Side chains at the interface of a minibinder and the PAIP1 MIF4G domain

A tyrosine on a target helix marked the binding site, together with a patch of aliphatic side chains and several charged residues. The target was the MIF4G domain of human polyadenylate-binding protein-interacting protein 1 (PAIP1), and the binder was a 67-residue helical minibinder. Every structure and binding outcome here was computed, and none was measured.

Target sequence: SEYVQDFLNHLTEQPGSFETEIEQFAETLNGCVTTDDALQELVELIYQQATSIPNFSYMGARLCNYLSHHLTISPQSGNFRQLLLQRCRTEYEVKDQAAKGDEVTRKRFHAFVLFLGELYLNLEIKGTNGQVTRADILQVGLRELLNALFSNPMDDNLICAVKLLKLTGSVLEDAWKEKGKMDMEEIIQRIENVVLDANCSRDVKQMLLKLVELRSSN

Starting binder sequence: QKKLPFFDLFLLLDELNIDKGVVDRIVEIYVRHKAAEGDEEERRRLVREIYALIEAFVREQRRRARQ

Predicted complex (target, then binder):
Amino acid sequence: SEYVQDFLNHLTEQPGSFETEIEQFAETLNGCVTTDDALQELVELIYQQATSIPNFSYMGARLCNYLSHHLTISPQSGNFRQLLLQRCRTEYEVKDQAAKGDEVTRKRFHAFVLFLGELYLNLEIKGTNGQVTRADILQVGLRELLNALFSNPMDDNLICAVKLLKLTGSVLEDAWKEKGKMDMEEIIQRIENVVLDANCSRDVKQMLLKLVELRSSN
Amino acid sequence: QKKLPFFDLFLLLDELNIDKGVVDRIVEIYVRHKAAEGDEEERRRLVREIYALIEAFVREQRRRARQ
């Protein structure tokens, strides 16, 4: 675990080292991560770094994707990818309570939301012909996370929603447009309703309006 | 009554590596399932439809693996 934590800290400080160091890291883990407990500890260390350290969520998601395809251990509890997603499930299952929670609970929830957004963008599904796709079902999950945030329109929840939409919005919009779905238009309408009706700060309302304006300028 | 928590469905589809086209059909049904709150007979029917698609995919994958 000290080895893993040292690698995570190194990658946080020098993200450009990912491509040169990731193969040896995965090879080392395949040699020494051989039990359910060791794999669960690995998942938790990565999850905590990705959700607690500013600016590591993207690199954490890239690391998770790489390990999901390159760690070969498959203990009784599941492989790396299964345990990572089960860790995310724990946070998702309490989303509505977390959005209504105290400040500490909401902060943890926001970090999870943004990390799941990064996983949607970076976690690969390799198809039968070698084609790589995103986990399209996560589009529903991200929409439900936005619903939880908008249903509780406190400043910090709304700021998280803005961050998620800045991160994932163009990819989501393109995917929905391709299928003829009106999901982004519904989200924009929800934003406009929040600006009109919610008891949130003027600064947050301006953030929301600017997000709507940027979409219409493109 | 069967419930279909979102993340349980996601985990299942990911573990089975369900093809994108089948996932798209399941997602559409799941959205209708969420919209059918209050109509428990329709919700159960939609859950059965989702599992039928999953089972058909698994049977086809097993058939192809034997060829």

Each design was made from, and compared with, the best one so far, called the template. All edits were to the binder.

The first design was D8Q/D24Y/K34R. Binder D8 and D24 had formed salt bridges with target R89 and K179, respectively, and K34 had rested against target E144. Predicted engagement of the target waned sharply. No reliable pose emerged, so although losing the salt bridges may have mattered, no single edit could be blamed.

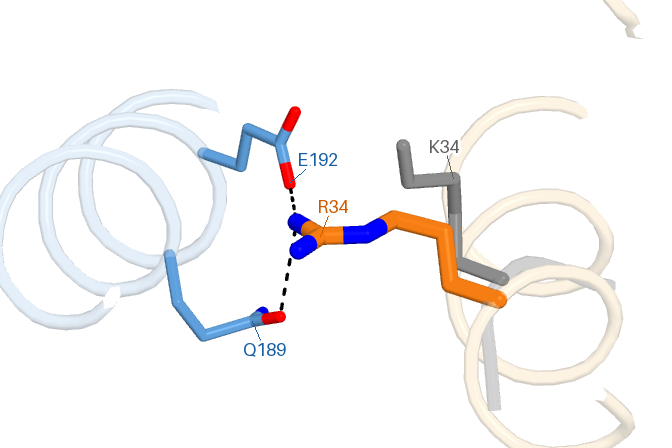
K34R is shown near target Q189 and E192, with the old binder laid onto the new pose, the old side chain gray, the new one orange and target residues blue. These views use one predicted model apiece and draw its polar contacts as dashes; the discussion ignores those that don't recur across predictions.

In F10V/K20Q, the binder exchanged a ring that had touched target L85, A135, I137 and L138, and a lysine paired with target D136 near K179. The computed outcome was a wash, and the template stayed. V10 still reached L85 and I137, while Q20 hydrogen-bonded to D136, suggesting that smaller or neutral substitutes could do similar work.

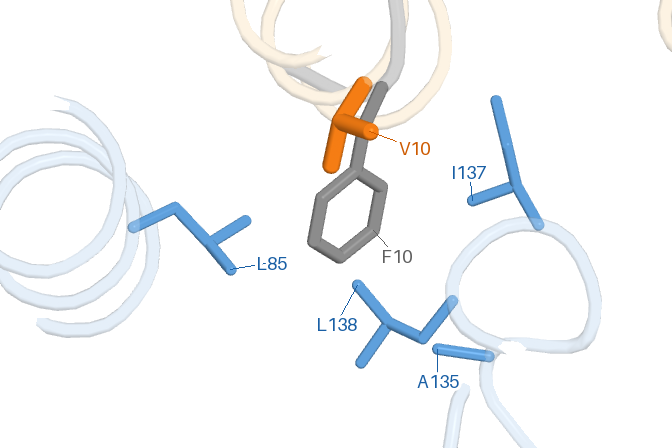
F10V is shown with target L85, A135, I137 and L138.

Next came F6V/D8W/N17E. Binder F6 had lain against target Y92, I137, L138, V140 and G141, D8 had paired with R89, and N17 had hydrogen-bonded to the target backbone at K126. Introducing these edits greatly lowered predicted affinity. The binder could not be placed with confidence, possibly because it had surrendered both a broad aromatic contact and polar links.

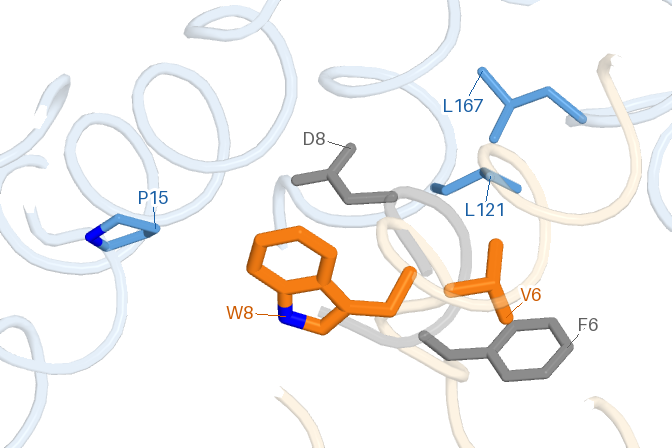
F6V and D8W appear with target P15, L121 and L167, with the old binder overlaid on the new pose.

F7W/F10K/K34H altered binder F7, which had contacted target L85, C88, R89 and Y92, along with F10 on the hydrophobic patch and K34 beside target E144. This design was predicted to bind far more loosely. Its pose was uncertain. Burying a lysine's charge or crowding in a tryptophan could each have been costly, but the effects were not separated.

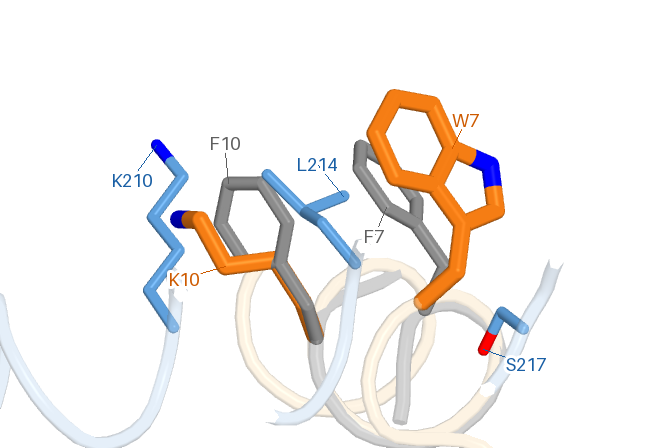
F7W and F10K appear with target K210, L214 and S217, with the old binder overlaid on the new pose.

F10V/L13A/K34L revisited binder F10 and K34 and shortened L13, which had only grazed target I137. Modelled binding was roughly preserved, and the edits were not kept. V10 again met target L85 and I137, A13 remained marginal, and L34 lay against E144. A full ring at position 10 appeared dispensable.

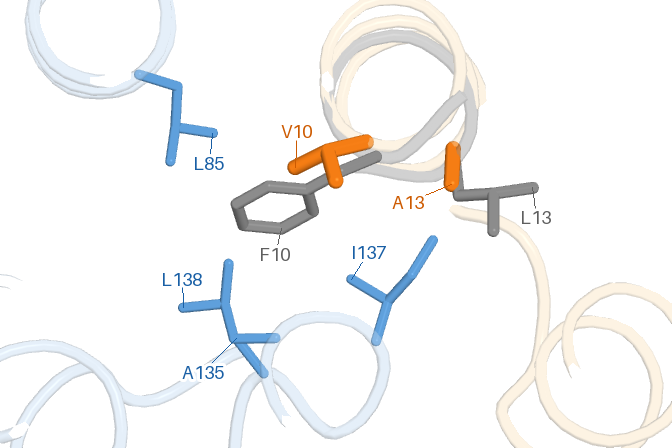
F10V and L13A are shown with target L85, A135, I137 and L138.

In E15K/K20Q/K34L, the old binder residues had touched target Q82, D136 and E144, respectively. The predicted hold on the target was tighter, and this design became the template. K15 only brushed Q82, Q20 settled against target I125, and L34 stayed on E144. Relief of repulsion between binder K20 and target K179 may have helped, although K20Q and K34L had each appeared in a neutral design. The contacts did not single out a cause.

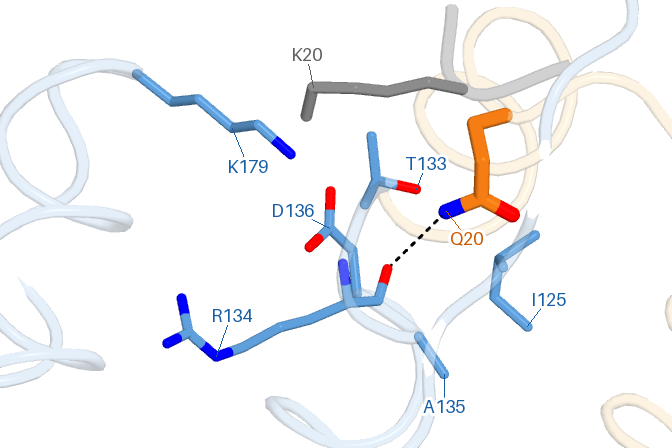
K20Q is shown with target I125, T133, R134, A135, D136 and K179.

F6K/D19N replaced the binder ring lying against target Y92 and its hydrophobic neighbors, plus a loop aspartate that had scarcely reached target T128. Computed engagement fell steeply, and no dependable pose was found. The likelier cause was F6K, since lysine pays a high price for leaving water to sit on a nonpolar surface.

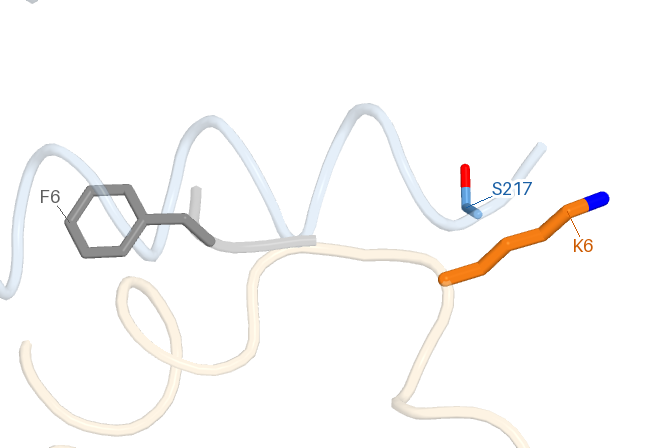
F6K appears with target S217, with the old binder overlaid on the new pose.

L11I/V27A followed. Binder L11, in the first helix, had touched target Q82, L85 and Q86, and V27, in the second, had touched I137. Against the template, the predicted outcome was a gain, and both edits were carried forward. I11 met target L85, Q86 and R89. A27 made little contact, but binder V23 and V31 now reached target I137 and V140. The smaller alanine may have let the second helix settle closer, though isoleucine could also have contributed.

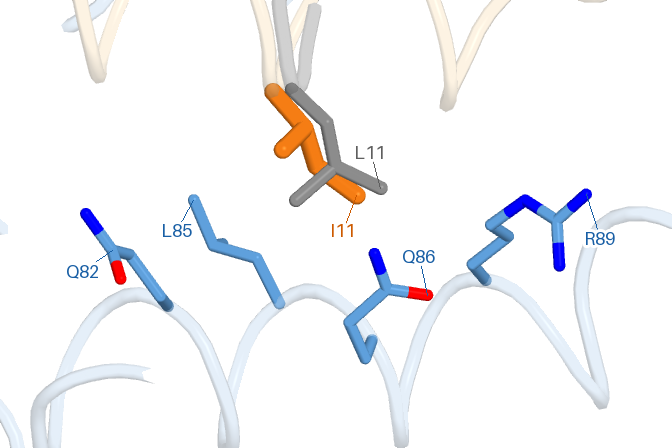
L11I is shown with target Q82, L85, Q86 and R89.

L9I/I11M changed binder L9, by then without a steady partner, and I11, which lay on target L85, Q86 and R89. Introducing the pair left expected affinity about level, so the template stood. M11 kept the same partners and I9 grazed target I137, suggesting that position 11 accepted more than one nonpolar shape.

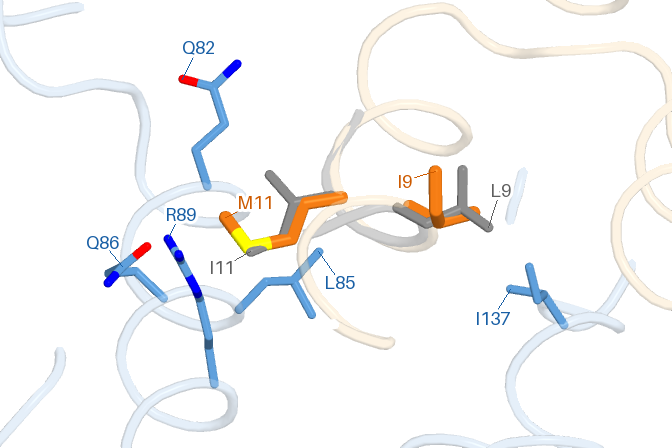
I11M and L9I are shown with target Q82, L85, Q86, R89 and I137.

F6M/D24Y replaced the binder ring beside target Y92 and the aspartate that had paired with target K179 close to D136. The design was predicted to bind much like the template and was set aside. M6 retained only Y92 and I137, while Y24 lay against D136 and K179. A long, flexible methionine may have stood in for the ring, or the new tyrosine may have offset a loss.

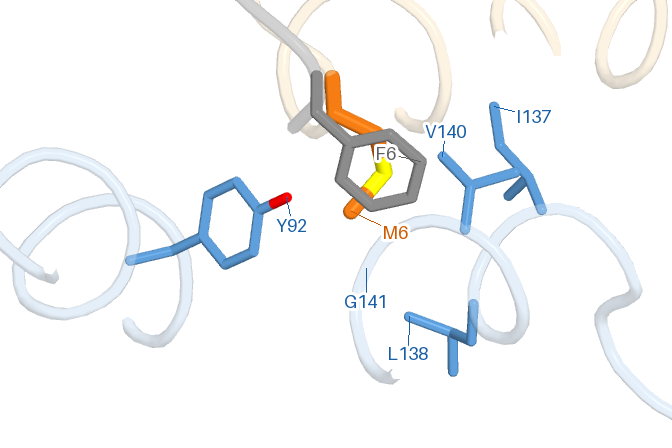
F6M is shown with target Y92, I137, L138, V140 and G141.

D24G/E28D removed that same aspartate and shortened binder E28, which had no lasting contact in the template. Modelled binding was slightly enhanced, and the pair was kept. G24 hardly reached target K179, while D28 formed a salt bridge with target K181. The binder had plausibly traded one ion pair for another while escaping repulsion from target D136.

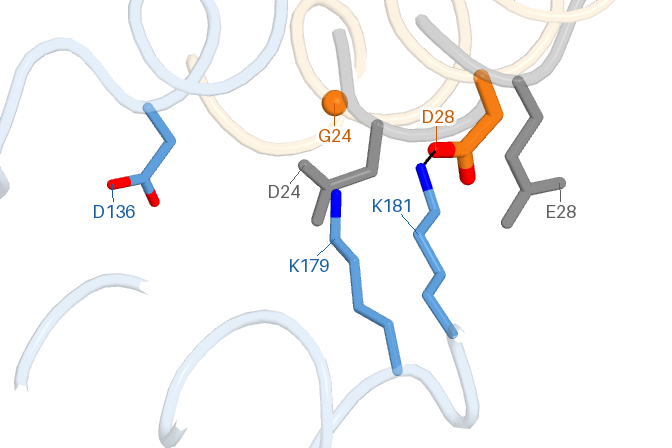
D24G and E28D are shown with target D136, K179 and K181.

In F10L/I11L, the old binder phenylalanine had touched target L85, I137 and L138, and the isoleucine L85 and Q86. The computed hold was neither appreciably tighter nor looser, and the template remained. L10 kept the ring's partners, and L11 added target Q82 and R89. Leucine apparently supplied enough nonpolar surface at both positions.

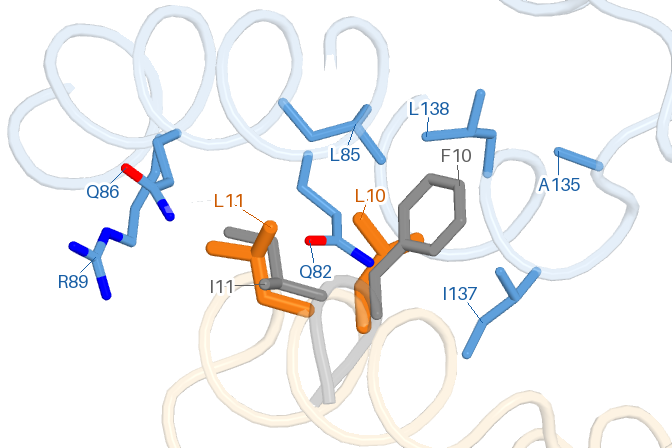
F10L and I11L are shown with target Q82, L85, Q86, R89, A135, I137 and L138.

K2A/F10V/R43Q trimmed binder F10, still on target L85, I137 and L138, and neutralized two residues that had no steady target contact. Predicted engagement intensified slightly, making this the template. V10 touched L85 and I137, while A2 and Q43 found no stable partners. The contacts did not explain the gain, and earlier designs containing F10V had been neutral, so the reduced positive charge may have played a part.

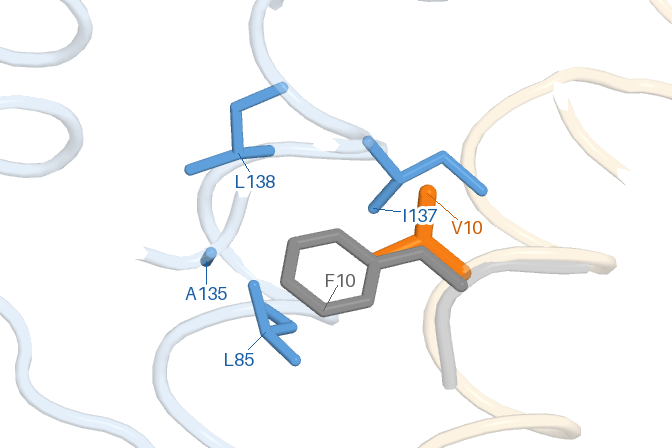
F10V is shown among target L85, A135, I137 and L138.

I11L/I18L changed binder I11, on target L85, Q86 and R89, and I18, a loop residue without a regular partner. The modelled result was a draw, and neither edit was retained. L11 added packing and a backbone hydrogen bond with target Q82, while L18 stayed unengaged. Binder F7 and K15 lost contact with target L138 and Q82, respectively, perhaps cancelling any benefit.

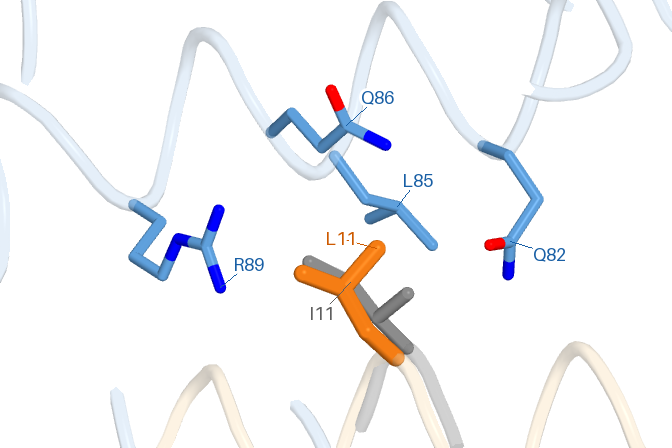
I11L is shown with target Q82, L85, Q86 and R89.

Then came F6L/D14A/K15N. Binder F6 had covered target Y92, I137, V140 and G141. D14 had formed a salt bridge with target R81, hydrogen-bonded to Q82 and touched L85, and K15 had leaned on Q82. Introducing these edits lowered predicted affinity. L6 no longer reached G141, A14 made only a backbone hydrogen bond with R81, and N15 stayed on Q82. The lost salt bridge, the smaller side chain at position 6 and reduced packing along the second helix may all have contributed.

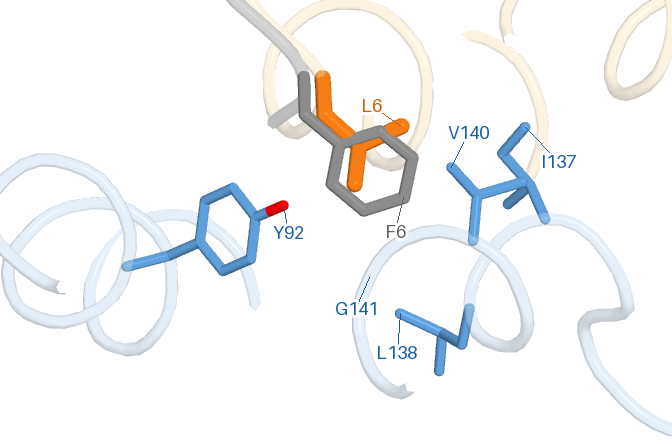
F6L is shown with target Y92, I137, L138, V140 and G141.

The best design overall therefore carried K2A/F10V/L11I/E15K/K20Q/D24G/V27A/E28D/K34L/R43Q. It was predicted to bind far better than the start, with a confidently modelled interface.

Final binder sequence: QAKLPFFDLVILLDKLNIDQGVVGRIADIYVRHLAAEGDEEEQRRLVREIYALIEAFVREQRRRARQ

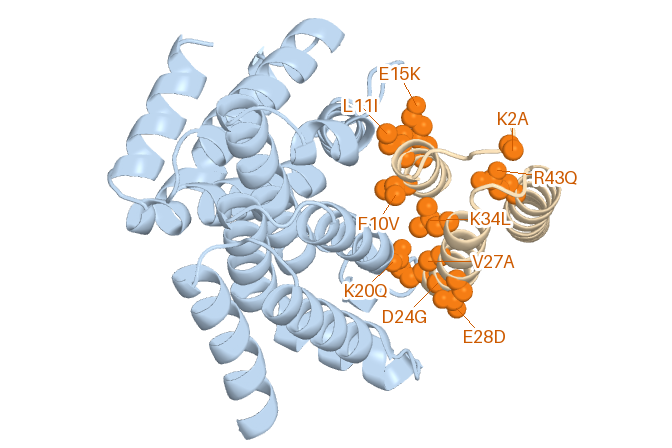
The final complex is shown with the target pale blue, the binder pale orange and the side chains that differ from the start as orange spheres.

The predictions favored a nonpolar face on the binder's first helix, with F6 against target Y92, I137, V140 and G141, and F7 among L85, C88, R89, Y92, L116 and L138. Binder position 10 accepted valine, leucine or phenylalanine, and position 11 isoleucine, leucine or methionine. Acidic D8 and D14 flanked this face, pairing with target R89 and R81.

On the second helix, the favored combination had small residues at 24 and 27, Q20 on target I125, V23 on I137, Y30 and V31 on V140, L34 on E144, and D28 paired with K179 and K181. The predictions disfavored designs with lysine at binder position 6 or 10, valine or leucine at 6, tryptophan at 7, or no acid at 8 or 14, although each of these was seen only alongside other edits.